# Designing a nanobody against a Micrococcales protein

The site posed a problem of mixed chemistry: its helices, strands and loops placed oily side chains beside charged and polar groups. Covering nonpolar surface is generally favorable, but stripping water from polar groups costs energy unless they find new partners.

The target was a pyridoxamine 5'-phosphate oxidase N-terminal domain-containing protein from Micrococcales: MTAYEDASPASDADWTRLGAESFVSLGTFRKNGEVVSTPVWIAPDGAALVVTTERSTGKVKRLRRNARVVLQPCSRMGKVEPGAPLVKAVAVVTDTAAAERSATDALGKKYGFQFRAFLTVERFVRRLQRRPGERVILRITRRGAGDDGAD

The starting binder was a 125-residue nanobody: QVQLQESGGGLVQAGGSLRLSCAASGGTSGIDLMGWFRQAPGKEREFVAASITSRGTTYYADSVRGRFTISRDNAKNTVYLEMNSLKPEDTAVYYCAALSGLFNRGIDDDMFFFWGQGTQVTVSS

Folding the sequences together gives this model.
């Protein structure tokens, strides 16, 4: 049994809570079914939740093979309180300009100057490293009750 | 766990100089960059200057270029901001910032900012 199979479909309340949390633990899966969880910034964008990360991270690599994710409220350092809901979802890596703008606006609205400061510093550092530092957006949609059984 | 403590703010006349200090403590081995942001009354917090821990490479906002100098003491995990030719427009709360996870992060780590509590700089005309 994977952590995904143990997770629950999101209730409306859980989904709303996840979008409001300062940090959410995002679980992505290795080939062998092992979950790798990392704390992320997350924001609501319509019916979806959006996360920004770098293209080169392990979470992006895993999502290209397996779009299933698990989500759970956490602290900045990834600590999960007992009883926190473990929610299943699907994450798609998007690179369209419209989706990136929409997600960036949602994250900027939620996190304010911290998000803008982060982007500013990242831009300068990428220039110095001469690496193509591409940000990608994870667009996360919830799984309804019953969706996983047929899918 | 990283804690940042600013000092050196104060009141100075236009054209004067001040030197800010920021000491980092508590798990500092993962810090890749330290720098300064500022927030003037009625404005959003903006970037001022940053220094890359491993290389000493520096970067400045255009508004302070040529007047401000950032420097580091790696042994003390401390960054300094030498502010010269100060203008009333430089009046702000100056915040130290540290960024971890930029160069030595694991494949799944994300970058995180840590912030100081700020020090007031007031430049009178």
């Amino acid at each position: 049994m994977t952590a995904y199979e143990d997770a629950s479909p999101a209730s409306d309340a859980d989904w709303t809570r996840l979008g409001a949390e300062s940090f959410v633990s995002l679980g992505t899966f290795r080939k062998n079914g092992e979950v790798v969880s990392t704390p992320v910034w997350i924001a609501p964008d319509g019916a979806a939740l959006v996360v920004t990360t770098e293209r080169s991270t392990g979470k992006v690599k895993r999502l290209r093979r397996n779009a299933r994710v698990v989500l759970q409220p956490c602290s900045r350092m990834g600590k999960v309180e007992p009883g926190a809901p473990l929610v299943k979802a699907v994450a798609v890596v998007t690179d369209t300009a419209a989706a990136e703008r929409s997600a960036t606006d949602a994250l900027g609205k939620k996190y304010g100057f911290q998000f803008r400061a982060f982007l500013t510093v990242e831009r300068f550092v990428r220039r110095l490293q001469r690496r193509p530092g591409e940000r990608v957006i994870l667009r996360i949609t919830r799984r309804g009750a019953g969706d996983d059984g047929a899918d | 766990q990283v804690q940042l403590q600013e000092s050196g703010g104060g009141l100075v006349q236009a054209g004067g100089s001040l030197r800010l200090s920021c000491a980092a403590s508590g798990g500092t081995s993962g810090i890749d960059l330290m720098g300064w942001f500022r927030q003037a009354p009625g404005k959003e917090r903006e970037f001022v200057a940053a220094s890359i821990t491993s290389r000493g490479t520096t970067y400045y906002a255009d508004s302070v270029r040529g007047r401000f100098t950032i420097s580091r003491d790696n042994a003390k995990n401390t960054v300094y901001l030498e502010m010269n030719s100060l203008k009333p427009e430089d009046t702000a709360v100056y915040y130290c910032a540290a960024l971890s996870g930029l160069f030595n992060r694991g494949i799944d780590d994300d970058m995180f900012f840590f912030w100081g509590q700020g020090t007031q700089v007031t430049v009178s005309s």

Nothing was measured experimentally; all structures and binding effects were computed. Residues are numbered sequentially along each chain, and "the parent" means the best design at that point.

1. For the F113L+F114H mutant, predicted affinity stayed about level with the parent's. Neither design could be placed reliably on the target, so contacts could not explain these CDR3 edits. The starting design remained the parent.

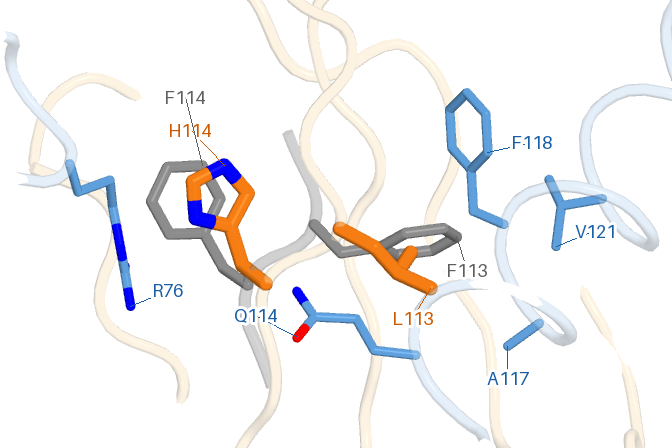
F113L+F114H near target Arg76, Gln114 and Phe118, with old side chains gray, new ones orange and target residues blue. The close-ups each come from a single predicted structure, whose polar contacts are dashed; the text goes by what most predictions agree on, which may be fewer bonds.

2. Against the parent, D109F was predicted to make a better binder, and it was kept. A credible pose emerged, although the new CDR3 phenylalanine only grazed target Pro39. Removing the aspartate's charge may therefore have mattered as much as adding a ring.

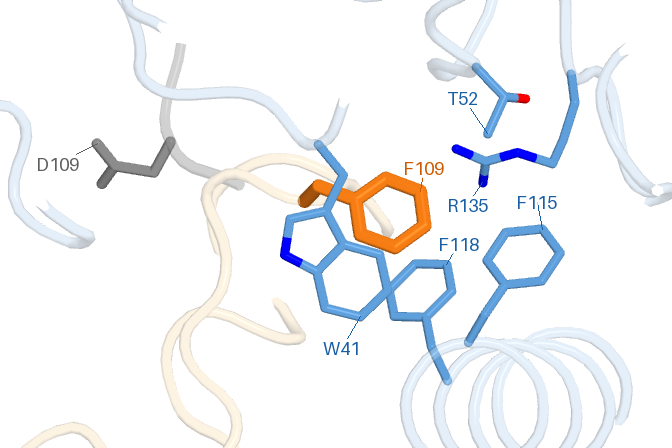
D109F near target Trp41, Phe118 and Arg135, with the old binder overlaid on the new pose.

3. With R105K+D110P engineered in, the nanobody was modelled as a tighter partner. Binder position 105 made no lasting contact before or after. Asp110 had only brushed target Pro39, whereas proline nestled against target Phe23, Pro39 and Trp41. This nonpolar patch plausibly preferred a compact ring to a carboxylate, though the edits were not separated. Both were kept.

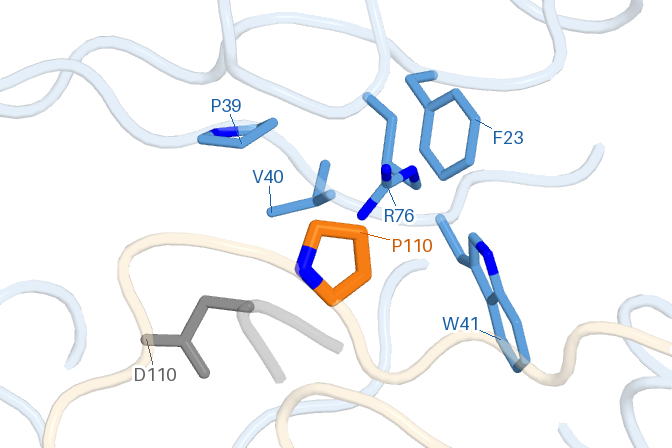
D110P beside target Phe23, Pro39 and Trp41.

4. For F109G+M111P, predicted affinity rose, and both edits carried forward. Binder position 109 gave up its packing against target Pro39 and Met77, while Pro111 preserved methionine's contact with target Phe118. Binder Phe37 and Phe47 also reached target Val121. A flexible glycine ahead of two rigid prolines may have seated the loop better.

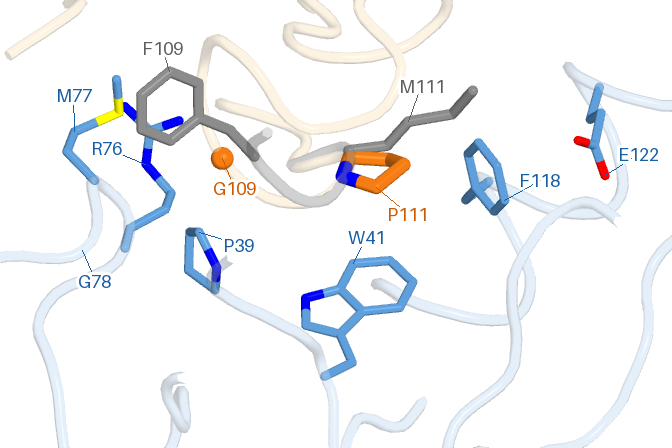
F109G+M111P near target Pro39, Met77 and Phe118.

5. I52A+Y59W+F113Y was predicted to leave a far poorer binder and was dropped. In the parent, CDR2 Tyr59 lay against target Phe124, Val125 and Leu128 and hydrogen-bonded to Gln129, while binder Phe113 covered target Ala117, Phe118 and Val121. Binder Ile52 made little contact. The mutant had no reliable pose, leaving the responsible edit unclear.

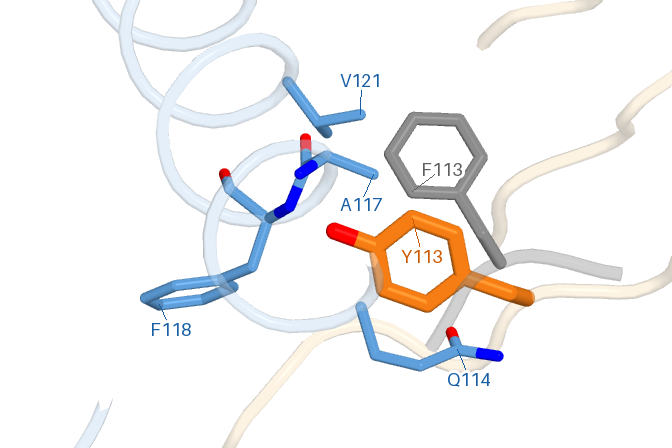
F113Y beside target Gln114, Ala117, Phe118 and Val121.

6. With G109S+F113N, the nanobody was expected to be a much looser partner, so the parent stayed. Again no dependable pose remained. Small, polar asparagine probably could not replace a phenyl ring against target Ala117, Phe118 and Val121, though losing the glycine may also have mattered.

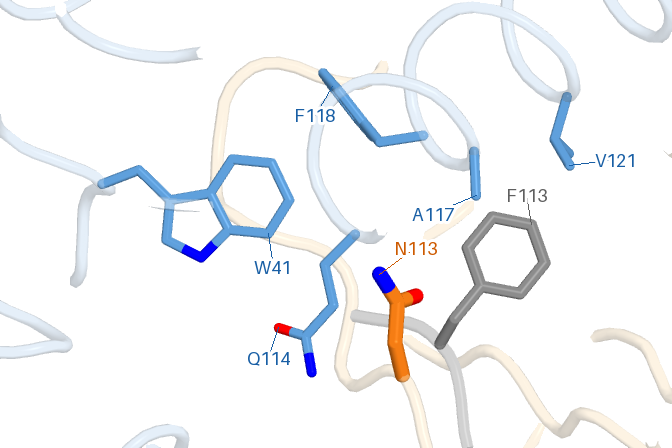
F113N near target Gln114, Ala117 and Phe118.

7. For L102I+G109S+F112P, computed affinity fell, and the edits were discarded. The pose shifted, and binder Ile102 and Ser109 gained contacts. However, proline lost the packing of binder Phe112 against target Phe23, Arg76 and Gln114, and the framework released target Val121. The new contacts apparently did not compensate.

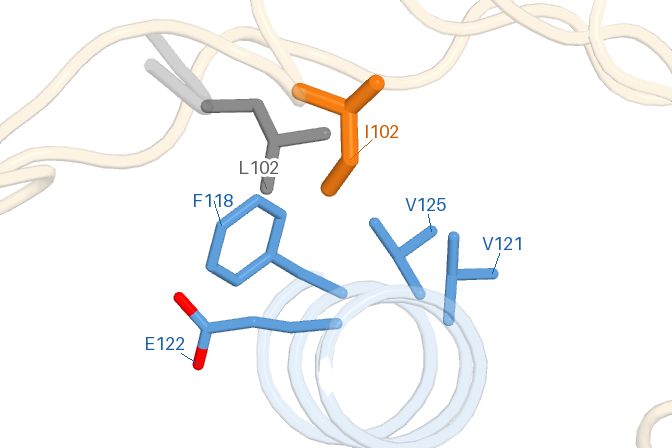
L102I beside target Phe118, Val121, Glu122 and Val125.

8. Against the parent, G106Y+F113Y was predicted to give a far poorer binder and was not kept. Binder Tyr106 found no stable partner. Tyr113 hydrogen-bonded to the backbone of target Ala117, but lost phenylalanine's contact with target Val121 and its backbone bond to Gln114. Either edit could have been responsible.

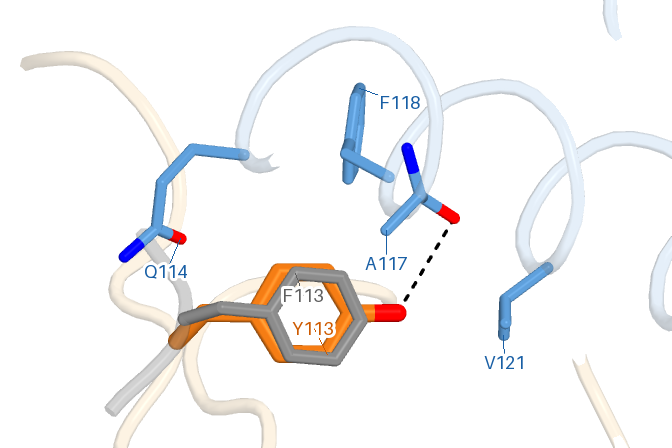
F113Y with target Gln114, Ala117, Phe118 and Val121.

9. With F112Y+F113R, the nanobody was modelled as a far looser partner, and the parent stood. The two phenylalanines had spanned target Phe23, Arg76 and the helix around Phe118; the mutant could not be placed with confidence. Burying arginine's charge against that helix was a plausible cost.

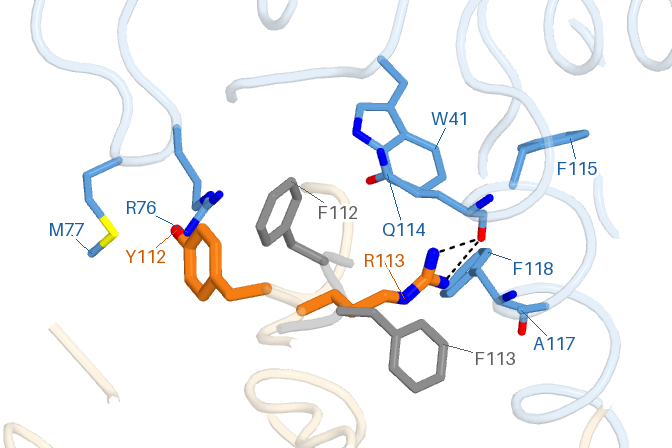
F112Y+F113R near target Arg76, Gln114 and Phe118.

10. For G106F+I107E, predicted affinity rose sharply, giving a new parent. Gly106 had only skimmed target Pro39, but phenylalanine contacted target Trp41, Thr52, Thr53, Glu54, Phe118 and Arg135, while its backbone bonded to Lys59. Glu107, replacing an unengaged isoleucine, met target Thr57 and hydrogen-bonded to the backbone of Gly58. Together, these gains apparently outweighed several lost contacts with target Val121.

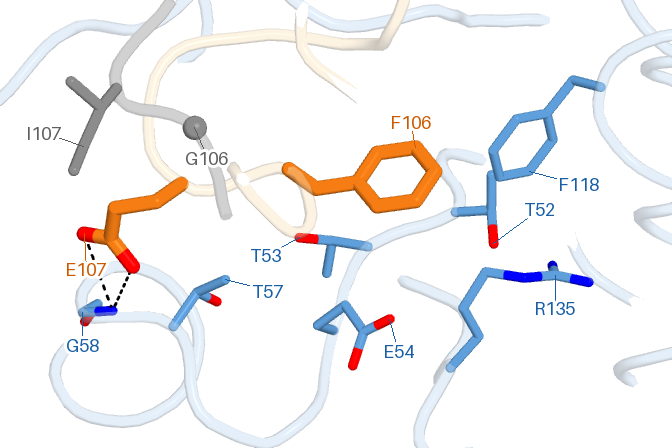
G106F+I107E near target Thr52, Thr57, Gly58 and Arg135, with the old binder overlaid on the new pose.

11. T57E+L102K was predicted to make a poorer binder and was dropped. Binder position 57 stayed peripheral, while lysine lost leucine's contact with target Val121, perhaps because charge suited that oily surface poorly. Binder Phe106 also left target Trp41. A new salt bridge between binder Asp62 and target Arg127 did not rescue the mutant.

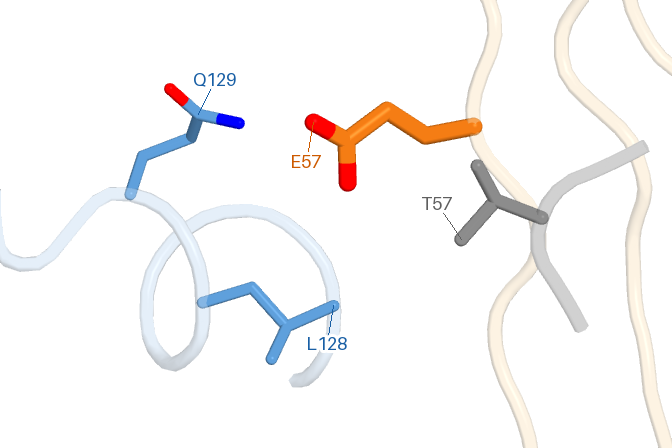
T57E beside target Leu128 and Gln129.

12. With Y59E+F113Y, the nanobody was expected to be a much looser partner, and neither edit was kept. Glu59 formed a salt bridge with target Arg127 but abandoned Val125 and Leu128. Binder Tyr113 gained contacts, yet Pro110 lost target Pro39. An ion pair may have been poor compensation for nonpolar packing.

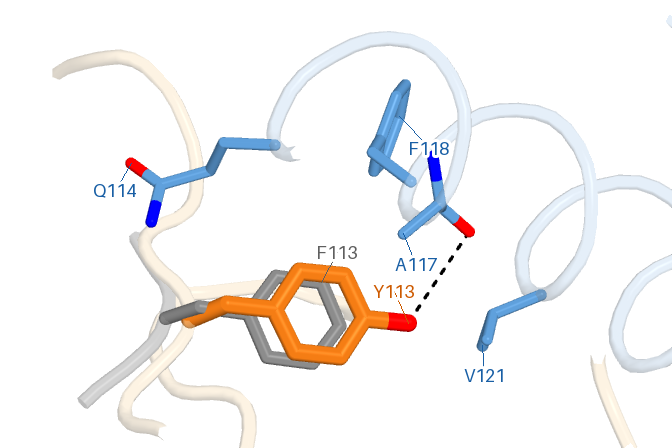
F113Y near target Gln114, Ala117, Phe118 and Val121.

13. For I52L+F113Y, computed affinity fell steeply, leaving the parent in place. Binder position 52 lost only a faint contact with target Val125. Tyr113 retained target Ala117 and Phe118 and added hydrogen bonds to Gln114 and Ala117. These contacts did not explain the loss.

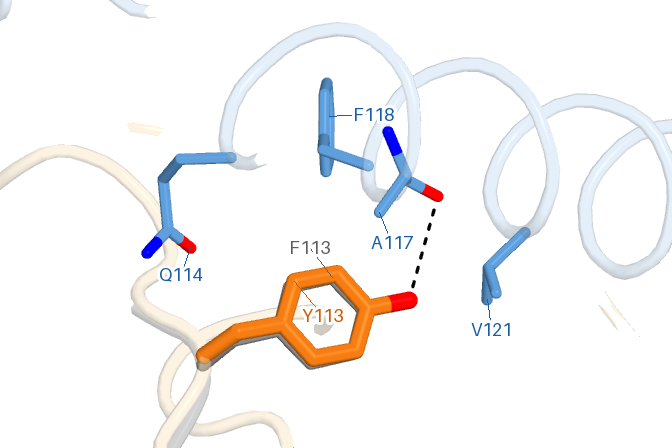
F113Y alongside target Gln114, Ala117, Phe118 and Val121.

14. Against the parent, S100V+G109F+F112Y was predicted to make a better binder, and all three edits were kept. Binder position 100 remained marginal, the restored Phe109 reached target Met77, and Tyr112 added target Gln114 to existing contacts with Phe23 and Arg76. Broader aromatic coverage may have helped, though no edit was isolated.

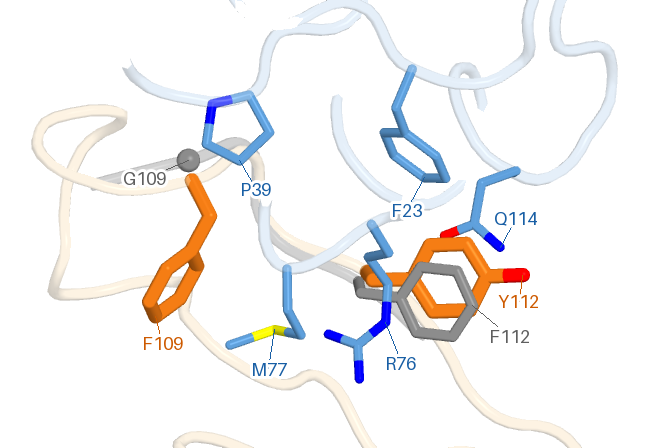
G109F+F112Y near target Phe23, Arg76, Met77 and Gln114.

15. With R55K+P110S+Y112H, the nanobody was modelled as a far looser partner, so the parent stayed. Binder Arg55 had made little contact. Ser110 gained a backbone bond to target Arg76 but lost Val40 and Trp41, and His112 lost target Phe23. Binder Phe106 also left target Trp41 and Thr52, suggesting that the disturbance spread along the loop.

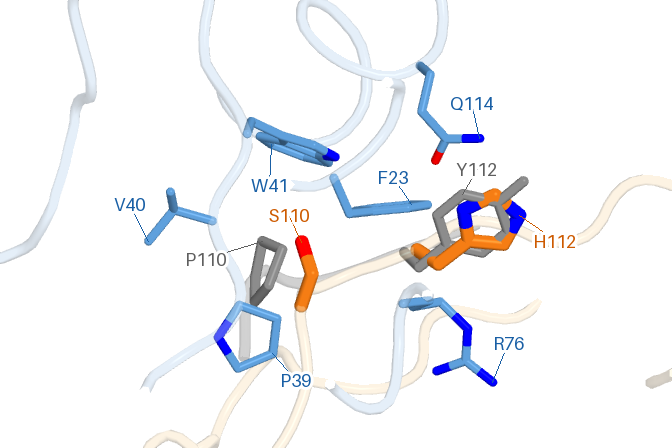
P110S+Y112H beside target Phe23, Trp41, Arg76 and Gln114.

16. For Y59T+P110R, predicted affinity fell sharply, and the edits were discarded. The shorter Thr59 lost target Val125, while Arg110 only grazed the patch that proline had covered. Binder Phe106 again lost target Trp41 and Thr52, consistent with the proline helping to position it.

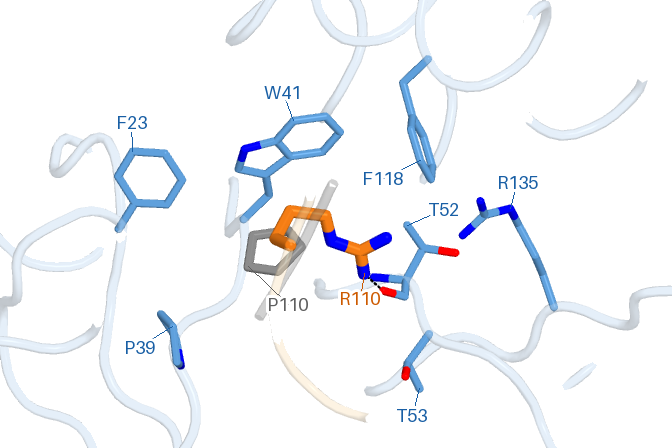
P110R near target Phe23, Pro39 and Trp41.

The best design overall was mutant 14: QVQLQESGGGLVQAGGSLRLSCAASGGTSGIDLMGWFRQAPGKEREFVAASITSRGTTYYADSVRGRFTISRDNAKNTVYLEMNSLKPEDTAVYYCAALVGLFNKFEDFPPYFFWGQGTQVTVSS

It carried S100V+R105K+G106F+I107E+D109F+D110P+M111P+F112Y, all in CDR3. Its interface was modelled with confidence, and it was predicted to bind far better than the start.

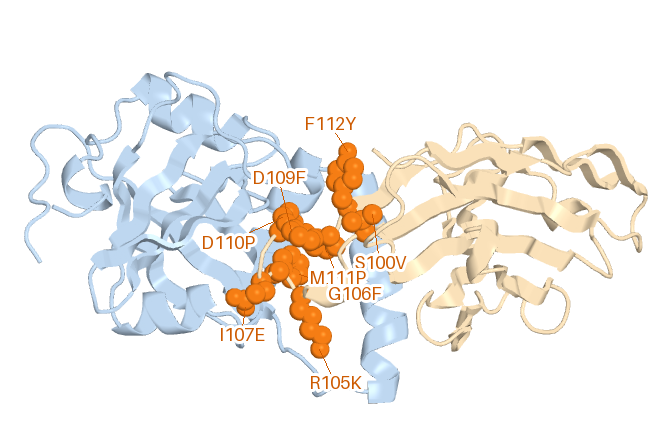
The final complex, with the target pale blue, the binder pale orange and side chains changed from the start as orange spheres.

The predictions favored a ring-rich CDR3. Binder Phe106 lay among target Trp41, Phe118 and Arg135, with Glu107 offering a hydrogen-bond acceptor to the backbone of target Gly58. Binder Pro110 and Pro111 covered the nonpolar surface around target Trp41, Tyr112 met target Phe23 and Arg76, and binder Phe113 rested against target Ala117 and Phe118. Binder Tyr59 and framework aromatics extended coverage along the target helix. Binder position 109 accepted phenylalanine or glycine, depending on context.

The predictions disfavored aspartate at binder position 109, polar or charged residues at 110, and replacing Tyr59 or Phe113. Once a pose existed, every mutant that altered binder Phe113 fared far worse, even with tyrosine, although other edits always accompanied it. Overall, they favored preserving nonpolar packing over trading it for an extra hydrogen bond or salt bridge.